# Shaping a nanobody against a DUF5615 protein

The target is a DUF5615 domain-containing protein from Gammaproteobacteria, possibly a single domain of it. The binder is a 118-residue nanobody.

Target sequence: MRILLDENLPRKLKQAFPGHLVTTVGEMVWAGKKNGELLKLAEEVFEVLVTVDKSIQYQQNFTNRQLILVTLIVAHNQISYLLPLIPRVLKELQVAIPGQVINVGSP

Starting nanobody: QVQLVETGGGLVQAGGSLRLSCATSGFTGEIFGEGWYRQAPGKERELVASIDIVGGLLYADSVKGRFTISRDNAKNTISLEMNSLKPDDTAVYYCNIIEFDDDLTENWGQGTQVTVSS

Predicted complex (target, then binder):
Amino acid sequence: MRILLDENLPRKLKQAFPGHLVTTVGEMVWAGKKNGELLKLAEEVFEVLVTVDKSIQYQQNFTNRQLILVTLIVAHNQISYLLPLIPRVLKELQVAIPGQVINVGSP
Amino acid sequence: QVQLVETGGGLVQAGGSLRLSCATSGFTGEIFGEGWYRQAPGKERELVASIDIVGGLLYADSVKGRFTISRDNAKNTISLEMNSLKPDDTAVYYCNIIEFDDDLTENWGQGTQVTVSS
Repeated sequence: MRILLDENLPRKLKQAFPGHLVTTVGEMVWAGKKNGELLKLAEEVFEVLVTVDKSIQYQQNFTNRQLILVTLIVAHNQISYLLPLIPRVLKELQVAIPGQVINVGSP
Repeated sequence: QVQLVETGGGLVQAGGSLRLSCATSGFTGEIFGEGWYRQAPGKERELVASIDIVGGLLYADSVKGRFTISRDNAKNTISLEMNSLKPDDTAVYYCNIIEFDDDLTENWGQGTQVTVSS
């Protein structure tokens, strides 16, 4: 799948999705865009957005978007806290459909 | 130290078959993913096939139905079975393992040449 990592996620997290085409918001030169603008751009190129921003799913409607939202819920935005969640993310993506909202992890 | 050794490459006629093997050793961490990539002259390295930490399989569209990736945990090998080979499959084939041991590390073999004659 084509996966976009939110600008706040560590770049090494790209390696946790073997075989997928993973790009960061920074690499697209989309850093600083408002969430609505970012989602419109992302759905044209990507299938999945991975983020730590828990607010996106409540501020934006995914029902008719071509984009899957994955929200990682972690105490710290560091690779060691994010990696334990990735096996579940990969499982969820096996059956996910466009417009689905997926939350992984707990406070 | 992590080691990855590819074998099974060679020259084969179009329509033929090859089986690549990657002997793996020296891993101390959790394996996050493994796969085969290839690089043809003048091109960037591309995915051929991969296995993720939950057993999910990915294949490049150009090899679907012709290539099969597998792992033998007892022999610590990653295999790529290649059938119905085409001249466009000519490349150096690399095996790859992504390991987590305090940090994520990509590990690559030295590669094995596959040449498909028309």

The target site joins a helical stretch (Lys12, Gln15, Ala16), a loop (Pro18, Gly19, His20) leading to strand residue Leu21, and a helical surface running from Ile79 to Gln94 that includes Leu83, Ile86, Pro87 and Leu90. All structures and binding outcomes here are computational predictions, and none has been measured.

Numbering is sequential along each chain and follows no antibody scheme. Substitutions are always in the nanobody, and the residues they contact belong to the target. Each step is compared with the parent sequence, the best design up to that point.

## Step 1

Ile53 to Phe and Gly56 to Thr in CDR2 accompany Phe100 to Ile in CDR3. The original residues respectively pack on target Pro87, graze Gln94 and rest on Leu83. Predicted binding is greatly reduced. The variant has no reliable pose, and the loss cannot be assigned to one substitution.

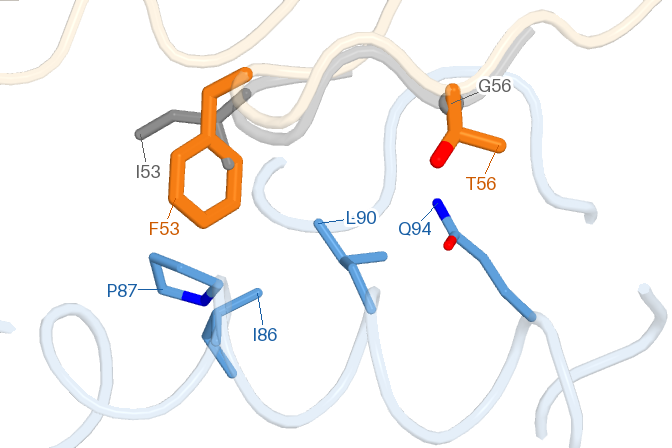
Ile53 to Phe and Gly56 to Thr, overlaid on the parent pose near target Pro87, Leu90 and Gln94, with old side chains gray, new ones orange and target residues blue. Throughout, dashed lines are the polar contacts of just the one model drawn; a bond that most other predictions lack is treated as absent in the text.

## Step 2

Ile31 to Val in CDR1 joins Ile53 to Phe and, in CDR3, Glu106 to Gln. Ile31 has no steady contact, Ile53 meets target Pro87, and Glu106 lies against Gln15. This variant ranks far worse. Its placement is uncertain, leaving no contacts to explain why.

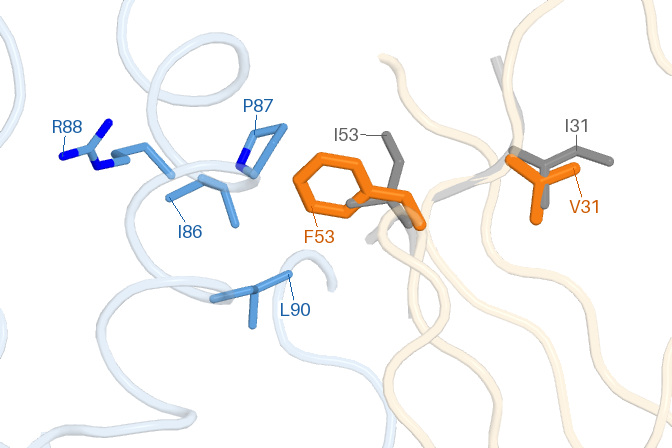
Ile53 to Phe and Ile31 to Val, overlaid on the parent pose near target Ile86, Pro87, Arg88 and Leu90.

## Step 3

Asp52 to Asn neutralizes a CDR2 residue that packs on target Leu90. The result is expected to be a weaker binder. Removing a charge beside a leucine looks harmless, but no trustworthy pose emerges and the cause stays unclear.

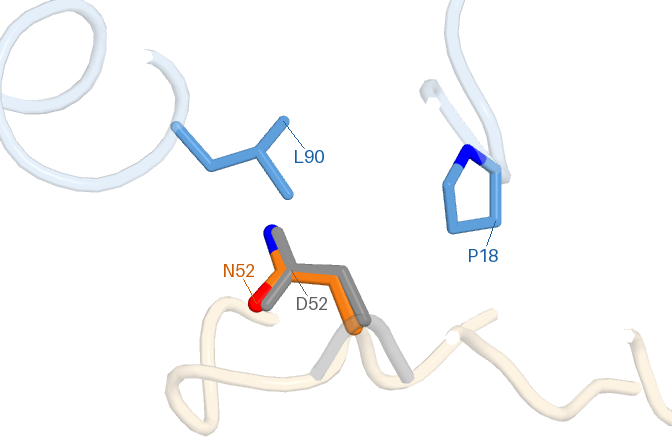
Asp52 to Asn, with target Pro18 and Leu90.

## Step 4

Gly56 to Thr adds a side chain where the nanobody only brushes target Gln94. Predicted binding is sharply reduced, with no dependable pose. A branched residue may not fit CDR2 as it sits in this parent. This substitution alone could account for the loss in step 1.

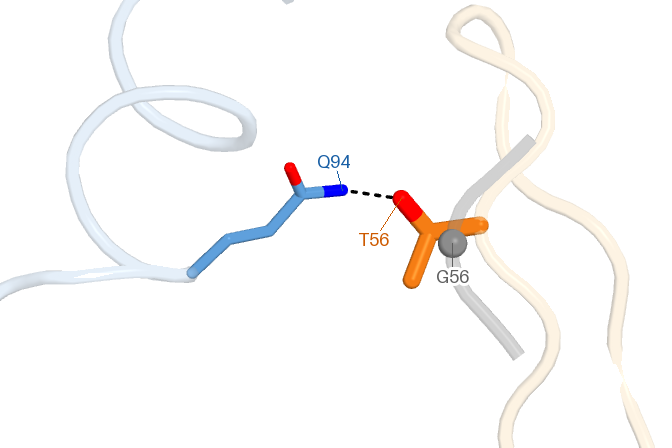
Gly56 to Thr, with target Gln94.

## Step 5

Asp52 to Asn is combined with Leu57 to Lys in CDR2 and Leu104 to Gly in CDR3. Asp52 touches target Leu90, Leu57 has no lasting contact, and Leu104 covers Gln15, Ala16 and Leu83. The combination ranks much worse and cannot be placed confidently. Deleting the well-packed Leu104 side chain plausibly contributes.

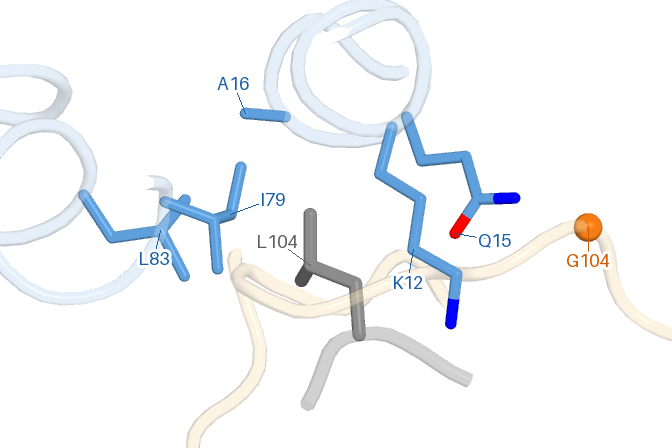
Leu104 to Gly, overlaid on the parent pose near target Gln15, Ala16 and Leu83.

## Step 6

Phe32 to Leu in CDR1 comes with Asp52 to Asn and Phe100 to Ile. Phe32 packs on target Ala16, Leu83 and Ile86, Asp52 on Leu90, and Phe100 on Leu83. Predicted binding is greatly improved, and this becomes the parent sequence.

Leu32 packs on target Ala16, Pro18, Ile86 and Pro87, while Ile100 reaches Leu83 and Pro87. Asn52 keeps Leu90, packs on Pro18 and hydrogen-bonds to the Pro18 backbone. Elsewhere, nanobody Ser50 gains a hydrogen bond to the target Gly19 backbone, and Val54 packs on Gln94 and hydrogen-bonds to it through its own backbone. Nanobody Leu47 leaves Gly19, and Ile53 and Val54 stop packing on Pro87.

Replacing the aromatic rings with smaller side chains may let CDR2 settle against the target loop. Asn52 ranked worse alone, so the credit belongs to the combination.

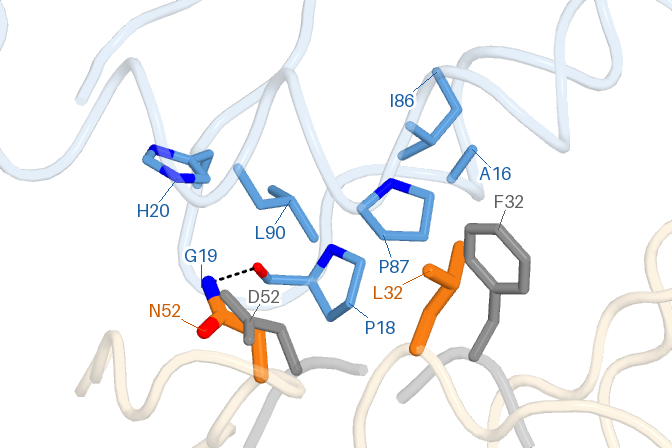
Phe32 to Leu and Asp52 to Asn, with target Ala16, Pro18, Ile86, Pro87 and Leu90.

## Step 7

Ile53 to Phe enlarges a residue that now barely reaches target Leu90. Predicted binding is essentially unchanged, and the parent stays. The ring packs on Pro87, Leu90 and Lys91, so added contact does not automatically bring a better rank.

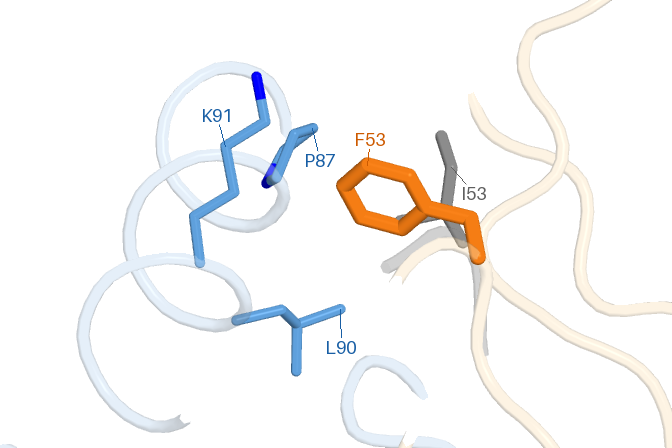
Ile53 to Phe, with target Pro87, Leu90 and Lys91.

## Step 8

The substitutions are Asn52 to Asp, Leu57 to Thr and Ile100 to Leu. Asn52 bonds to the target Pro18 backbone and packs on Pro18 and Leu90, Leu57 grazes Gly19, and Ile100 meets Leu83 and Pro87. A much weaker binder is expected, and its pose is unresolved. Aspartate lacks asparagine's side-chain hydrogen-bond donor, which may be part of the cost.

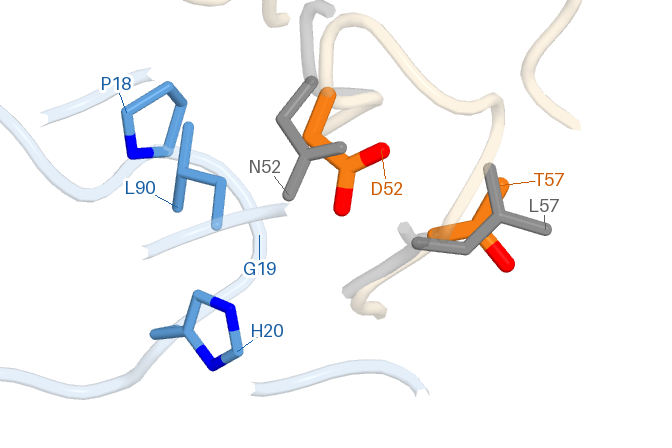
Asn52 to Asp and Leu57 to Thr, overlaid on the parent pose near target Pro18, Gly19 and Leu90.

## Step 9

Asn52 to Asp is paired with Asp102 to Glu and Glu106 to Gln in CDR3. Asn52 holds target Pro18 and Leu90, Asp102 skims Ile79, Ser80 and Leu83, and Glu106 packs on Gln15. The variant ranks worse.

Asp52 retains only Leu90, Glu102 packs on Ser80, and Gln106 scarcely touches Gln15. Nanobody Ser50 loses its hydrogen bond, while Leu47, Ile53 and Val54 regain their starting contacts. This drift back suggests that Asn52 helps hold the newer arrangement, though its effect is not isolated.

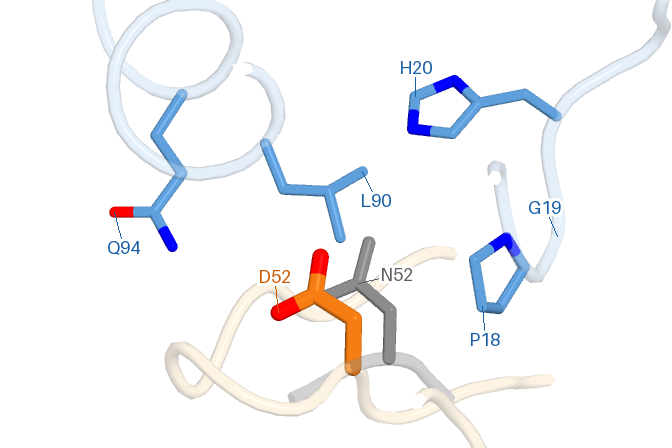
Asn52 to Asp, with target Pro18, Gly19 and Leu90.

## Step 10

Leu32 to Thr, Leu58 to Tyr in CDR2 and Leu104 to Ile alter three packed leucines. Leu32 sits among target Ala16, Pro18, Ile86 and Pro87, Leu58 covers Gly19, His20 and Leu21, and Leu104 spans Lys12, Gln15, Ala16 and Leu83. Predicted binding is heavily reduced, with no credible pose. Any of the new shapes could disturb the fit.

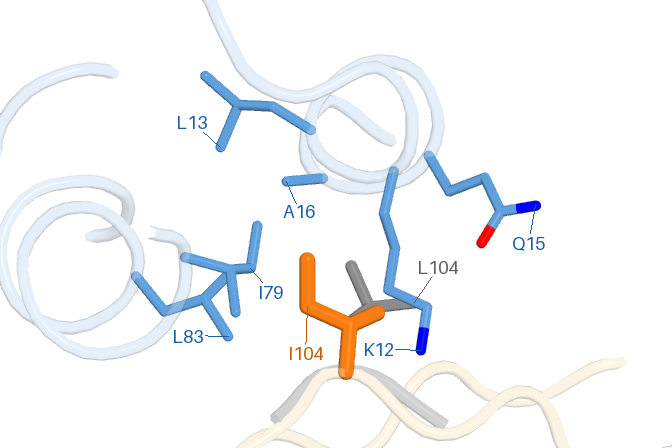
Leu104 to Ile, overlaid on the parent pose near target Lys12, Gln15, Ala16 and Leu83.

## Step 11

Ser50 to Asn in CDR2 accompanies Asp102 to Pro and Glu106 to Asp. Ser50 bonds to the target Gly19 backbone, Asp102 lightly touches Ile79, Ser80 and Leu83, and Glu106 rests on Gln15. The design ranks far worse and finds no settled pose. Asparagine may crowd the target loop, or proline may distort CDR3.

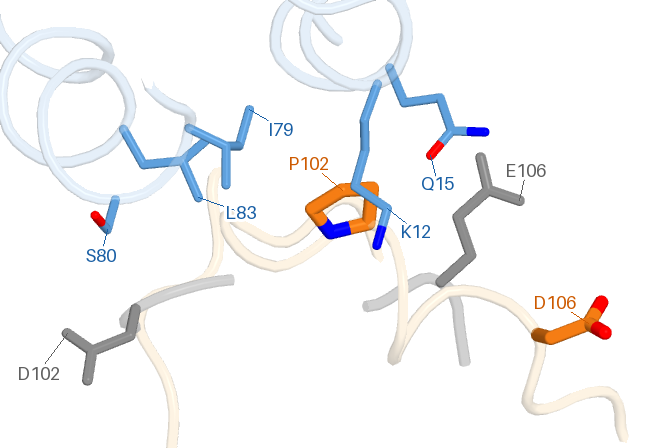
Asp102 to Pro and Glu106 to Asp, overlaid on the parent pose near target Gln15, Ser80 and Leu83.

## Step 12

Gly56 to Thr returns, with the glycine now just brushing target Gly19 and Gln94. The variant is expected to be a stronger binder and becomes the parent sequence. Thr56 packs on Gly19, whose lack of a side chain allows close approach. The same substitution ranked far worse in step 4, so the rearrangement of step 6 probably gives threonine a surface to rest on.

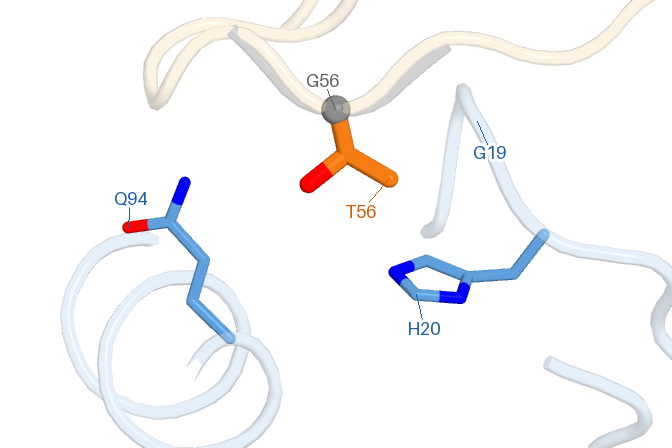
Gly56 to Thr, with target Gly19, His20 and Gln94.

## Step 13

Leu32 to Asn puts a polar group where leucine packs on target Ala16, Pro18, Ile86 and Pro87. Predicted binding is greatly reduced. Asn32 hydrogen-bonds to the Ala16 backbone and still touches Pro18, but gives up Ile86 and Pro87. In CDR3, Leu104 gains a backbone hydrogen bond to target Lys12 as Asp103 stops packing on it. The new bonds apparently cannot repay the lost hydrophobic packing.

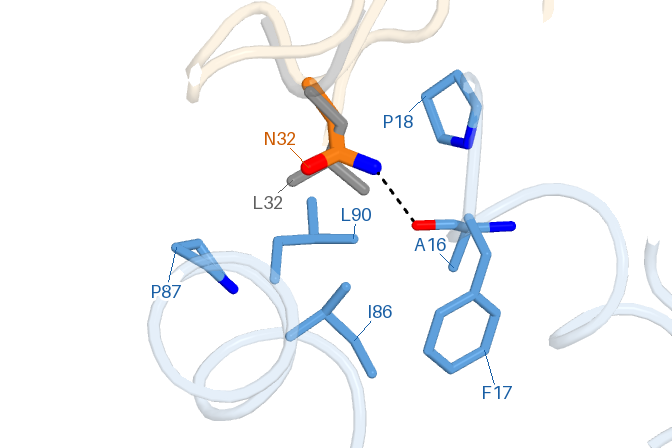
Leu32 to Asn, with target Ala16, Pro18, Ile86 and Pro87.

## Step 14

Glu30 to Ile in CDR1 joins Leu32 to Phe and Asn52 to Asp. Glu30 grazes target Pro87, Leu32 occupies the patch from Ala16 and Pro18 to Ile86 and Pro87, and Asn52 holds Pro18 and Leu90. The variant ranks much worse, with no reliable placement. Undoing two substitutions from step 6 may remove the arrangement that suits Thr56.

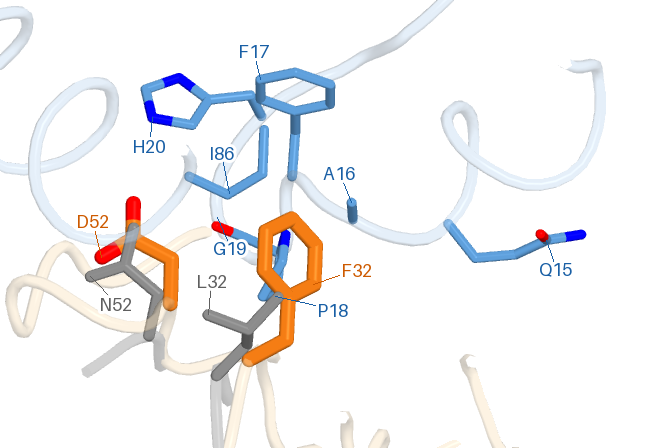
Leu32 to Phe and Asn52 to Asp, overlaid on the parent pose near target Ala16, Pro18, Gly19 and Ile86.

## Step 15

Leu32 to Phe comes with Thr56 to Ser and Leu104 to Gly. Leu32 lies on the same hydrophobic patch, Thr56 on target Gly19, and Leu104 on Lys12, Gln15, Ala16 and Leu83. This is expected to be a far weaker binder. With the pose uncertain, crowding at position 32 and lost packing at the others both remain possible causes.

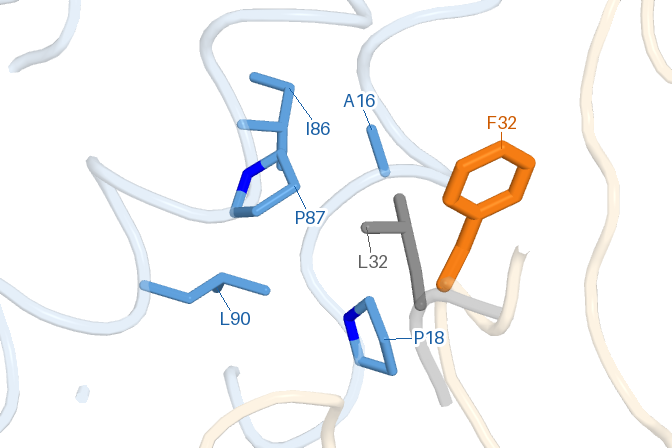
Leu32 to Phe, overlaid on the parent pose near target Ala16, Pro18, Ile86 and Pro87.

## Step 16

Asp101 to Tyr changes a CDR3 residue that only skims target Leu83. Predicted binding is reduced. Tyr101 makes no steady contact. Nanobody Leu32 gains packing on target Leu90 and Ile98 on Pro18, while Leu104 bonds through its backbone to Lys12 and Asp103 loses its packing there. The cost may come from a shift in CDR3, but these mixed changes do not settle it.

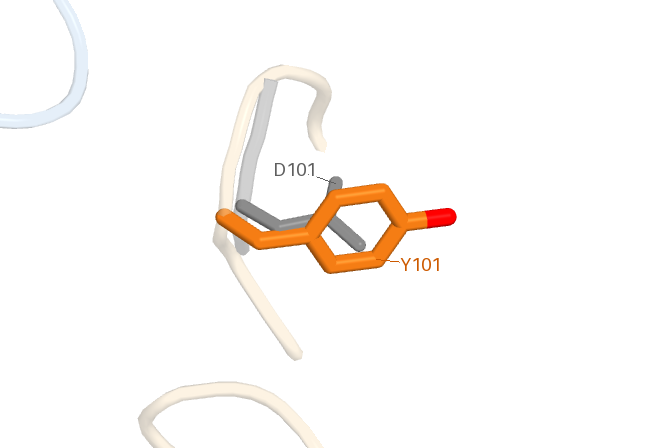
Asp101 to Tyr, with no target residue close enough to be drawn.

## Step 17

Leu32 to Asn is combined with Ser50 to Gly and Leu104 to Thr. Leu32 packs around target Pro18 and Ile86, Ser50 bonds to the Gly19 backbone, and Leu104 reaches from Lys12 to Leu83. The design ranks far worse and has no convincing pose. Asn32 was very costly alone, so little can be inferred about the other substitutions.

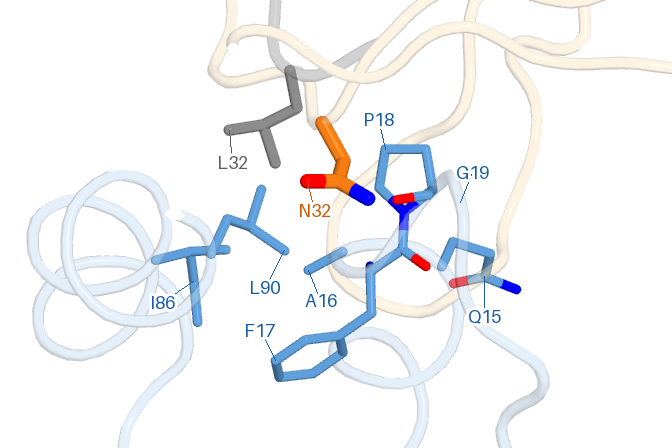
Leu32 to Asn, overlaid on the parent pose near target Ala16, Pro18, Ile86 and Leu90.

## Step 18

Ser50 to Lys, Val54 to Ser and Leu104 to Phe arrive together. Ser50 bonds to target Gly19, Val54 packs on Leu90, Lys91 and Gln94 and bonds to Gln94 through its backbone, and Leu104 covers Lys12, Gln15, Ala16 and Leu83. Predicted binding is sharply reduced, and no clear pose remains. Lysine and phenylalanine may be too bulky, and serine offers less hydrophobic surface.

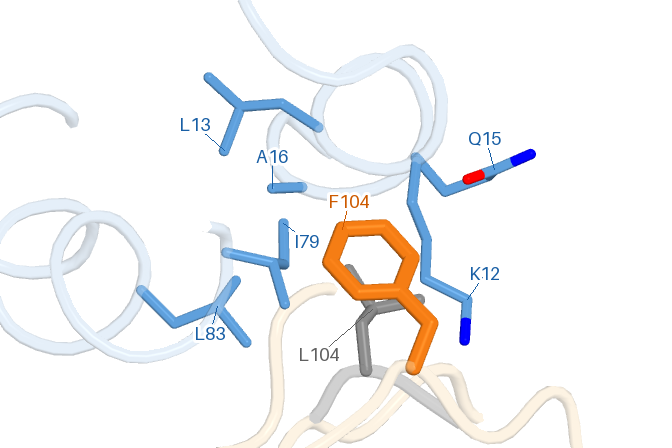
Leu104 to Phe, overlaid on the parent pose near target Lys12, Gln15, Ala16 and Leu83.

## Step 19

Leu32 to Ser shortens the side chain contacting target Ala16, Pro18, Ile86 and Pro87. A much weaker binder is expected, with no dependable pose. As with asparagine, a polar residue probably leaves this hydrophobic patch poorly covered.

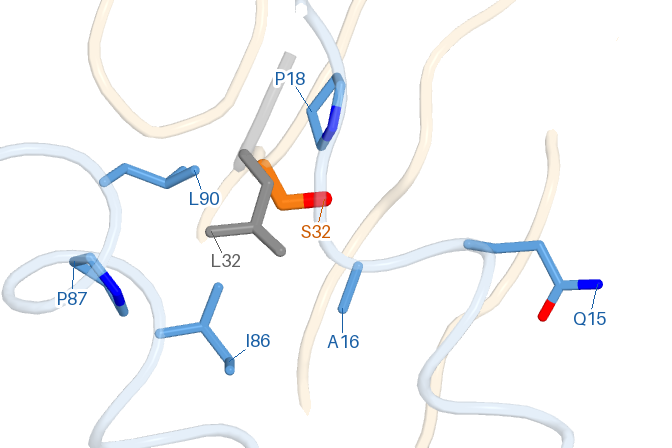
Leu32 to Ser, overlaid on the parent pose near target Ala16, Pro18, Ile86 and Pro87.

## The resulting design

The best design is the parent sequence from step 12, carrying Phe32 to Leu, Asp52 to Asn, Gly56 to Thr and Phe100 to Ile. It ranks far better than the start, and its interface is predicted with confidence.

Final nanobody: QVQLVETGGGLVQAGGSLRLSCATSGFTGEILGEGWYRQAPGKERELVASINIVGTLLYADSVKGRFTISRDNAKNTISLEMNSLKPDDTAVYYCNIIEIDDDLTENWGQGTQVTVSS

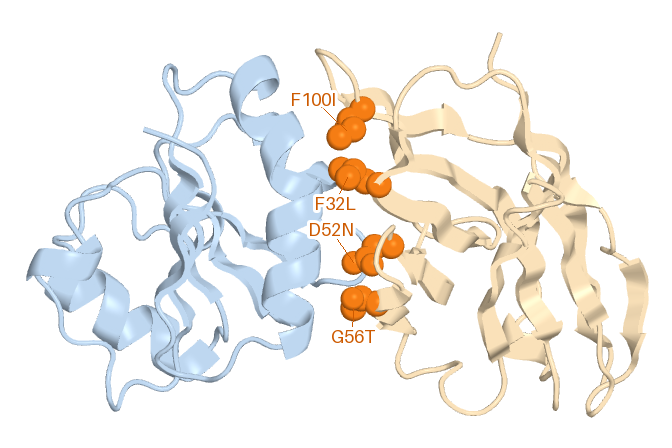
The whole final complex, with the target pale blue, the nanobody pale orange and side chains that differ from the start as orange spheres.

## What this target wants

The predictions favor a medium-sized hydrophobic side chain at nanobody position 32, where leucine bridges target Ala16 and Pro18 to Ile86 and Pro87. This is the clearest preference, since asparagine and serine each rank far worse alone.

Along the target loop, they favor compact, neutral polar residues. Nanobody Ser50 and Asn52 hydrogen-bond to the backbone of target Gly19 and Pro18, and Thr56 packs on Gly19. Asn52 and Thr56 depend on context, as each ranks worse when placed alone in the starting design.

Aliphatic side chains carry much of the remaining modelled interface: nanobody Val54 on target Leu90, Lys91 and Gln94, Leu58 on Gly19 through Leu21, Ile100 on Leu83, and Leu104 on Lys12, Gln15, Ala16 and Leu83. Acidic Asp103 forms a salt bridge with target Lys12, and Glu106 hydrogen-bonds to Gln15. None of these was tested alone.

The predictions argue against polar residues at nanobody position 32 and tyrosine at 101, and show no gain from phenylalanine at 53. More tentatively, because the evidence comes from combined substitutions, they favor leaving Ser50 and Leu104 in place and avoiding aspartate at 52 once Leu32 and Ile100 are present.